# Fitting a minibinder to a Methylobacterium nucleotidyl transferase domain

A tyrosine projects from a helix of the target, a polymerase nucleotidyl transferase domain-containing protein from Methylobacterium, amid hydrophobic and acidic side chains. An 89-residue helical minibinder is modelled against this surface. All structures and changes in binding here come from computation, not experiment.

Target sequence: MTKPASVAELVPATGEYPALKTLLKRIEAVYAPEDVLLFGSRAKGTAGPDSDWDLLVVLPDDADERLLDPLLGYETQRGSGIYADVLCSFKSEFLADLGVANSRTRDIAGHAVRVFSR

Starting binder: MRRRFRRLLRFLRRRGLRSALRRIRRRISRGNNREASLYLGYMLKQLAFEISRKSPGLSREDAYRVIRRYFRENGIPSEIVEEVIRRAR

A model of the two together, with the target as the first chain:
Amino acid sequence: MTKPASVAELVPATGEYPALKTLLKRIEAVYAPEDVLLFGSRAKGTAGPDSDWDLLVVLPDDADERLLDPLLGYETQRGSGIYADVLCSFKSEFLADLGVANSRTRDIAGHAVRVFSR
Amino acid sequence: MRRRFRRLLRFLRRRGLRSALRRIRRRISRGNNREASLYLGYMLKQLAFEISRKSPGLSREDAYRVIRRYFRENGIPSEIVEEVIRRAR
């Protein structure tokens, strides 16, 4: 078993961030995700007070592809009390890059924190 | 134009964003450039993420170069495209 079957195997760290509470409720309602990952400076602990929140919404592979509309991410986070980048990916596509050096998946997995899981 | 650039541009063309870009162009035509720029900034970040998966090791600037071409061929004025990219840096 050389490839993880789940995001939890890939990103074991979990965390709760009070500032994300409202946004995570909206993401759950809009996207019905399998997982939501916090990455970037907020996950690394290098954030300043004005740093963005970087989130990746991991969708089940049978989710509606219209959920990948970038404008949906903007509309979901606006008015949530923070400014967040809300990226989106199907689970299989996110996991497929683990075997590739310098892939975005490997970069995110190296420091991400799961902030929601089913 | 290099093969990788053409392949990534083809990916963007088939991504299904024509309706979203039409809505953004409508905002620009009505003078709502600030809101249009916010939407384009979000689109830029998601597309750069998707492109980086399609071409691991691609620099951020090269990803932006592909997306710049894509936005321009979809009728987004160059000054808005450049401002969006500048803010993303």

Substitutions always refer to the binder. Each variant is made from, and compared with, the current lead, initially the starting binder.

## Binder helices 2 and 3

What follows from L38→V + Y39→D + K45→H? L38 rests on target Y74, Y39 meets target L71, Y74 and E75, and K45 pairs with target D85.

The variant scores far below the starting binder and has no reliable pose. One possible cause is that aspartate puts a negative charge where tyrosine hydrogen-bonds to target E75.

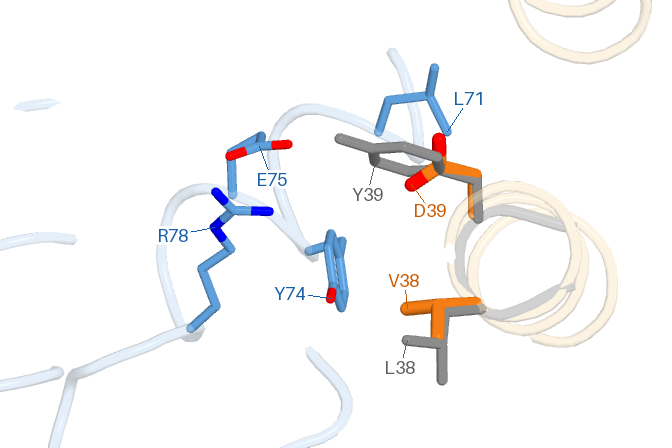
Y39→D + L38→V on the earlier pose, with old side chains gray, new ones orange, and target L71, Y74, E75 and R78 blue. Each close-up shows one of several predicted models, with close polar atoms joined by dashes; the description keeps to bonds found in a majority of the models.

How does R23→Q + M43→L + Q46→M fare? R23 grazes target D69 and L71, M43 and Q46 touch target P70, and Q46 also meets target L87 and hydrogen-bonds to the C88 backbone.

It underperforms heavily in silico, with no dependable placement. Methionine cannot keep that hydrogen bond and may offer too little in exchange.

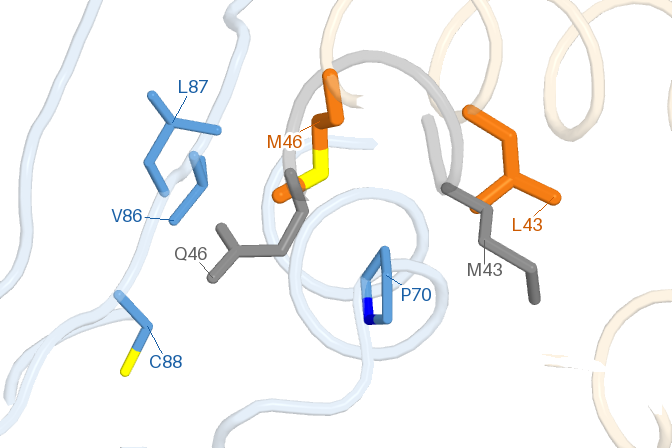
Q46→M + M43→L beside target P70, L87 and C88.

What does R15→G + E35→D + L38→F do, given that R15 hydrogen-bonds to the target's L68 backbone, E35 pairs with target R78, and L38 touches target Y74?

It is expected to reduce affinity. F38 reaches target Y74 and Y83, but G15 and D35 make no lasting contact, so the polar losses may outweigh the added packing.

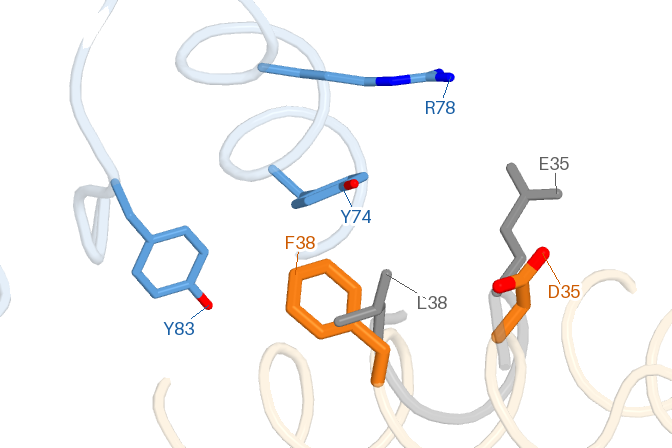
L38→F + E35→D near target Y74, R78 and Y83.

What about R14→K + G16→A + A63→E, where none of the original residues steadily touches the target?

This variant outperforms the starting binder in silico and becomes the current lead. The A16 methyl sits against target L68 and D69, E63 forms a salt bridge with target R104, and K14 stays free. Alanine also favors helices more than glycine does, which may help, though no substitution is tested alone.

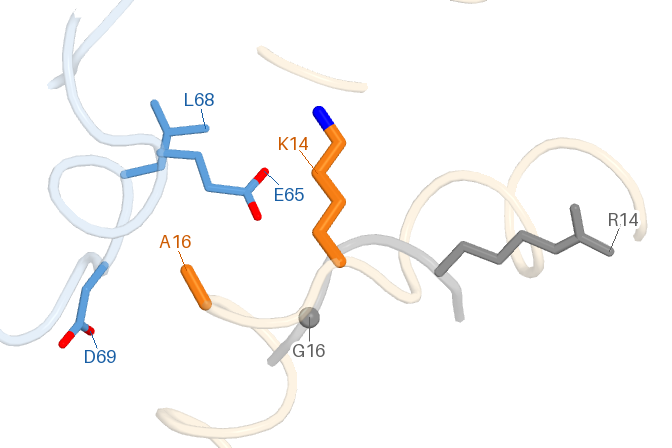
G16→A + R14→K near target E65, L68 and D69, with the old binder overlaid on the new pose.

Binder Y42 lies along target residues including Y74, Y83 and D85, hydrogen-bonding to the A84 and V86 backbone. What happens when A16→N + Y42→R + E63→N replaces it and the residues contacting target L68, D69 and R104?

A large loss of affinity is predicted. R42 pairs with target D85 and hydrogen-bonds to Y83, but N16 and N63 disengage. Binder L17 and A20 leave target P70, suggesting that helix 2 loosens.

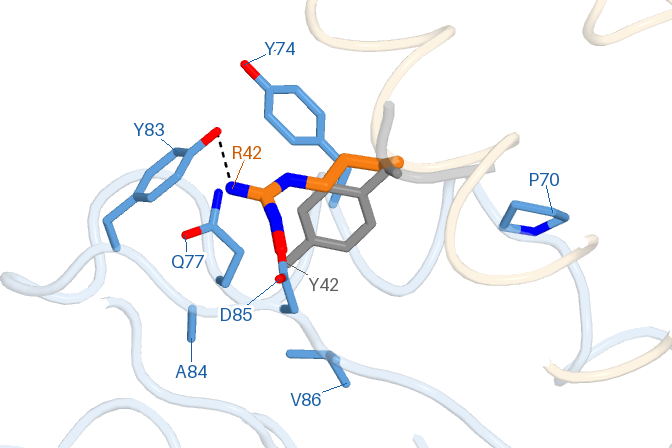
Y42→R among target Y74, Y83, D85 and V86.

How does L38→I + Y42→V + Q46→Y compare? L38 now only brushes target Y74, Y42 has its broad footprint, and Q46 hydrogen-bonds to the target's C88 backbone.

It scores above the current lead and replaces it. I38 and V42 lean on target Y74, V42 and Y46 on P70, and Y46 on L87, while binder K45 gains a salt bridge to target D52. Hydrophobic packing plausibly compensates for the lost backbone hydrogen bonds.

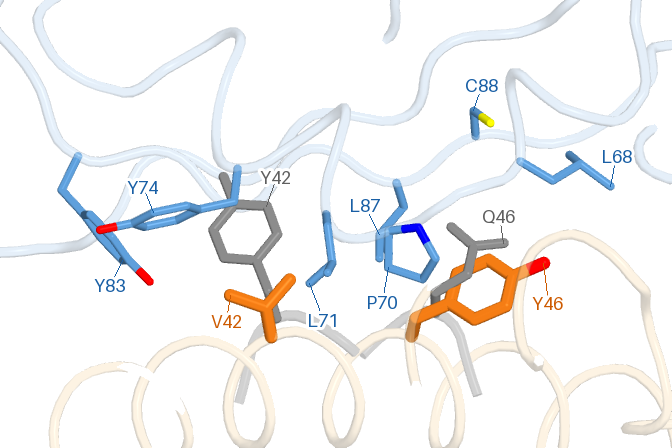
Y42→V + Q46→Y facing target P70, Y74, L87 and C88.

## The target's R104 edge and the patch around P70

What comes of R23→Y + S52→W + E63→K? In the current lead, R23 pairs with target D69, S52 touches target R104, and E63 no longer has a steady partner.

The combination is expected to reduce affinity sharply. Y23 trades the salt bridge for packing against target L71, and neither W52 nor K63 holds a contact. Tryptophan may be too bulky for serine's place.

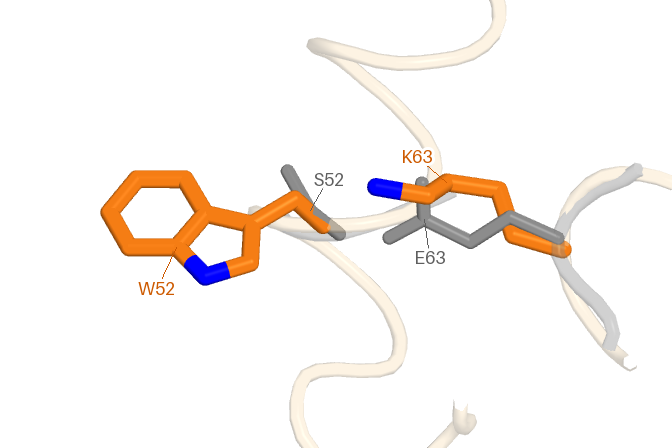
S52→W + E63→K, with the old binder overlaid on the new pose and no target residue near enough to draw.

Binder L17 touches target P70, A20 touches target L71, and V42 spans target P70 and Y74. What is the effect of L17→F + A20→I + V42→F?

The variant scores far below the current lead, and its pose is uncertain. Enlarging all three side chains probably overcrowds the patch.

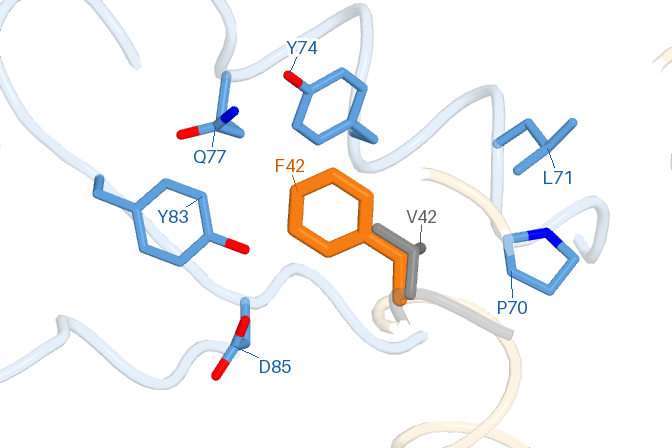
V42→F on the earlier pose, near target P70, L71 and Y74.

Where does R15→L + A16→V + I38→L land, with R15 skimming target E65, A16 against target L68 and D69, and I38 against target Y74?

In silico it underperforms by a wide margin. L15 finds no partner, V16 only grazes target E65, and L38 scarcely reaches target Y74. Branched valine may fit poorly where alanine sits.

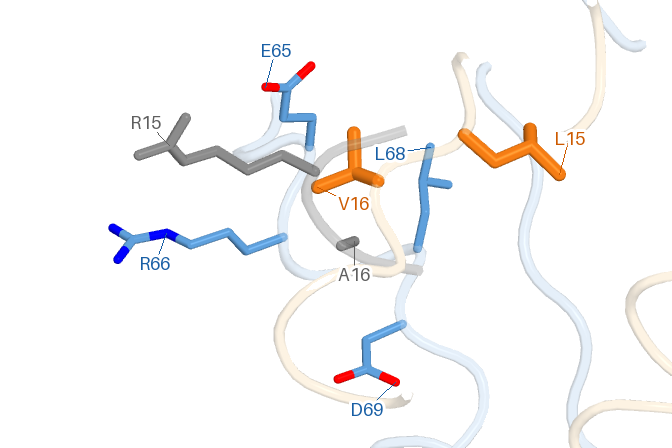
A16→V + R15→L beside target E65, L68 and D69.

What results from I24→F + Y46→F + F49→E? I24 contacts target L71, Y46 covers target P70 and L87, and F49 nestles among target L56, L87 and I108.

Predicted affinity falls steeply, and no convincing pose emerges. Placing a carboxylate among hydrophobic side chains is the likeliest cause, though the three effects cannot be separated.

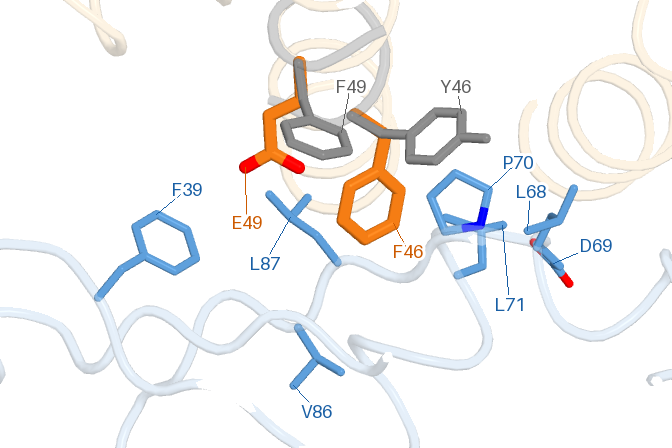
Y46→F + F49→E on the earlier pose, near target L68, P70 and L87.

How does the binder respond to A16→G + I24→F + Y39→A? A16 meets target L68 and D69, I24 meets target L71, and Y39 lies across target L71 and Y74 while hydrogen-bonding to E75.

It scores below the current lead. The pose shifts, G16 loses contact, F24 merely brushes target L71, and A39 retains only target Y74. A new salt bridge from binder R27 to target E75 apparently cannot repay the lost packing.

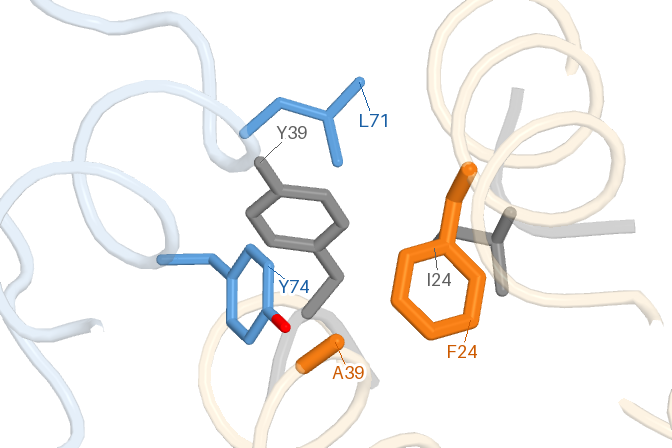
Y39→A + I24→F near target L71 and Y74, with the old binder overlaid on the new pose.

## Binder helix 3 and the following loop

K45 bridges target D52 and D85, S52 touches target R104, and P56 lies against target V100, N102 and S103. What does K45→W + S52→E + P56→H bring?

It is expected to reduce affinity greatly, and the binder cannot be placed reliably. Removing the positive charge between two target aspartates may contribute.

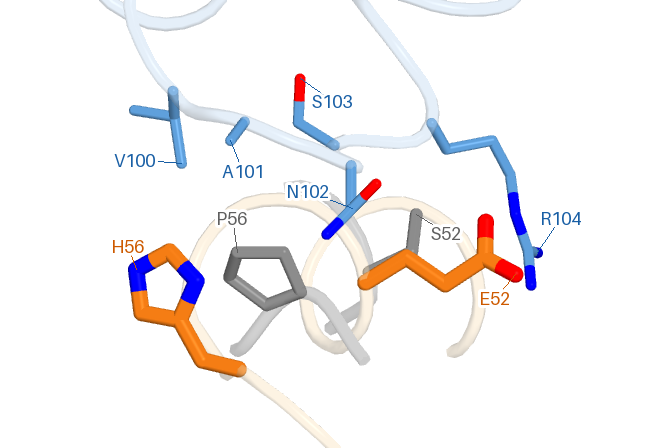
P56→H + S52→E on the earlier pose, along target V100 to R104.

And R23→K + A48→V + P56→I, where R23 pairs with target D69, A48 has no steady partner, and P56 meets that same target loop?

This variant underperforms in silico. K23 preserves the salt bridge and adds target L71, V48 remains unengaged, and I56 keeps only target V100. Proline's rigid ring may shape the binder's loop for closer contact.

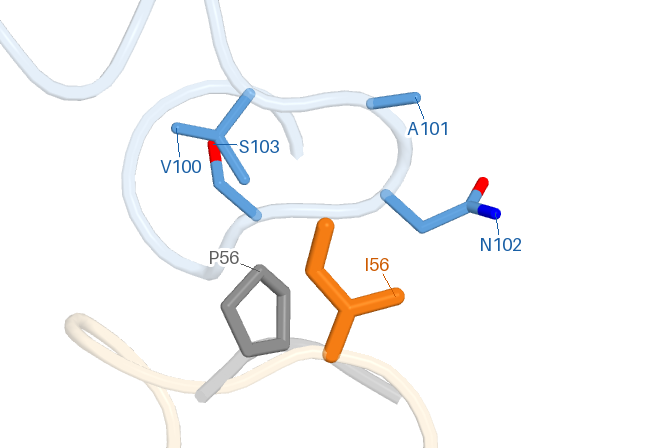
P56→I beside target V100, N102 and S103.

What is predicted for Y39→L + K45→R + S52→Y? Y39 engages target L71, Y74 and E75, K45 pairs with target D52 and D85, and S52 touches target R104.

It scores far below the current lead. L39 keeps the packing but lacks the hydrogen bond to target E75. R45 holds target D85 and bonds to Y83 but loses D52, while Y52 still touches target R104. The missing polar links may matter, although the contacts hardly explain so large a drop.

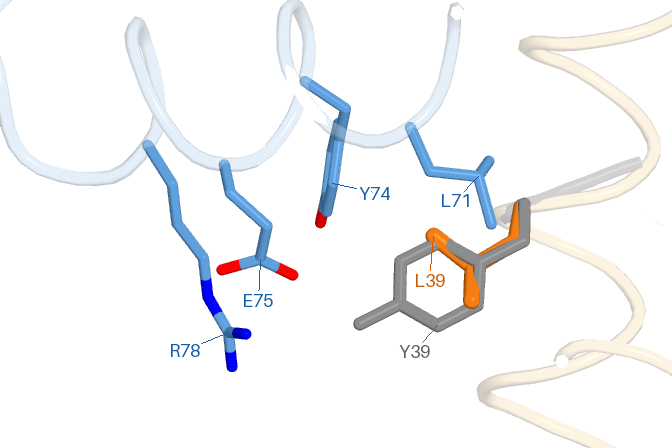
Y39→L against target L71, Y74 and E75.

How does Y46→F + R53→L + E63→K perform? Y46 covers target P70 and L87, R53 pairs with target E93 and D97, and E63 is free.

It is expected to enhance affinity and becomes the current lead. F46 extends its packing to target L68 and C88, L53 rests against target R104, and K63 stays free. Binder R4 and R7 take over the acidic partners of R53, so the gain may reflect better packing with charge pairing preserved. Y46→F and E63→K are evidently tolerable in this company.

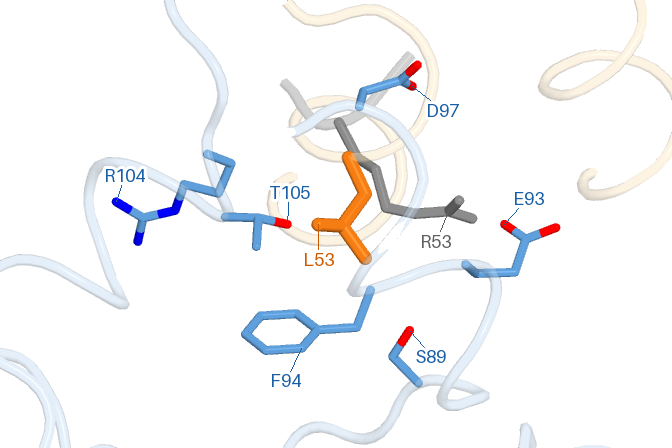
R53→L among target E93, D97 and R104.

What happens with V42→L + F46→M + L53→Q, when V42 touches target Y74, F46 sits among target L68, P70, L87 and C88, and L53 meets target R104?

The variant underperforms severely in silico and yields no trustworthy pose. Flexible methionine may be a poor replacement for a flat ring, though either accompanying substitution could share the blame.

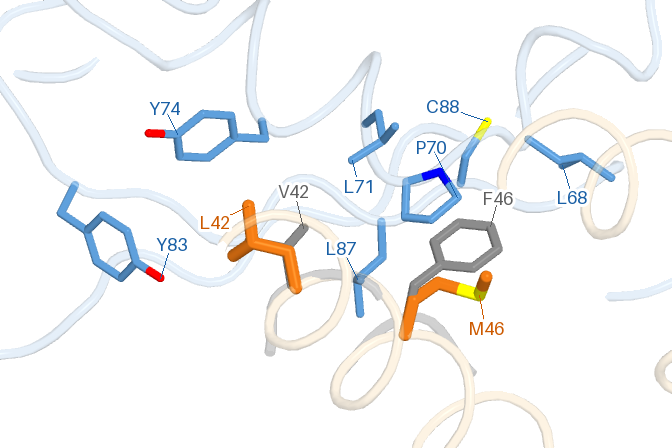
F46→M + V42→L near target P70, Y74, L87 and C88.

## The whole interface

The best design carries R14→K + G16→A + L38→I + Y42→V + Q46→F + R53→L + A63→K and scores far above the starting binder in silico.

Its sequence: MRRRFRRLLRFLRKRALRSALRRIRRRISRGNNREASIYLGVMLKFLAFEISLKSPGLSREDKYRVIRRYFRENGIPSEIVEEVIRRAR

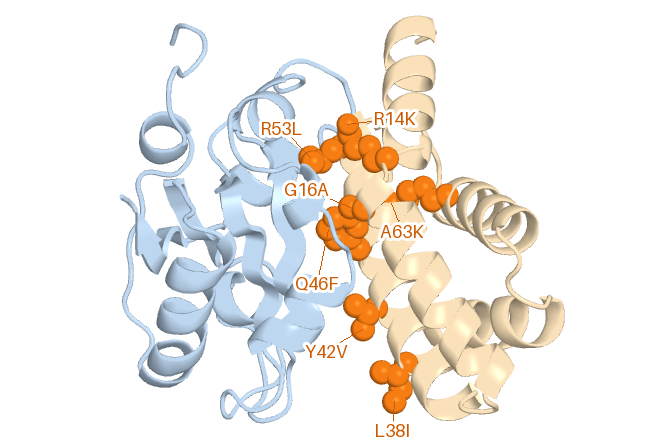
The final complex, with the target pale blue, the binder pale orange, and side chains that differ from the start as orange spheres.

Since substitutions come in groups, preferences at single positions are inferences. The predictions favor a hydrophobic center on binder helix 3: isoleucine at 38 and valine at 42 against target Y74, an aromatic ring at 46 over target P70 and L87, and phenylalanine at 49 against target L56 and L87. Tyrosine at 39 combines packing with a hydrogen bond to target E75.

Around that center, they favor small side chains at binder 16, 20 and 52, leucine at 53 and proline at 56. Positive charges complement the acidic rim, with binder K45 facing target D85, R23 facing target D69, and R4 and R7 facing the target's E93 and D97 patch. They disfavor acidic residues at binder 39 or 49, methionine at 46, replacement of K45, and several bulky additions at once around target P70 and L71.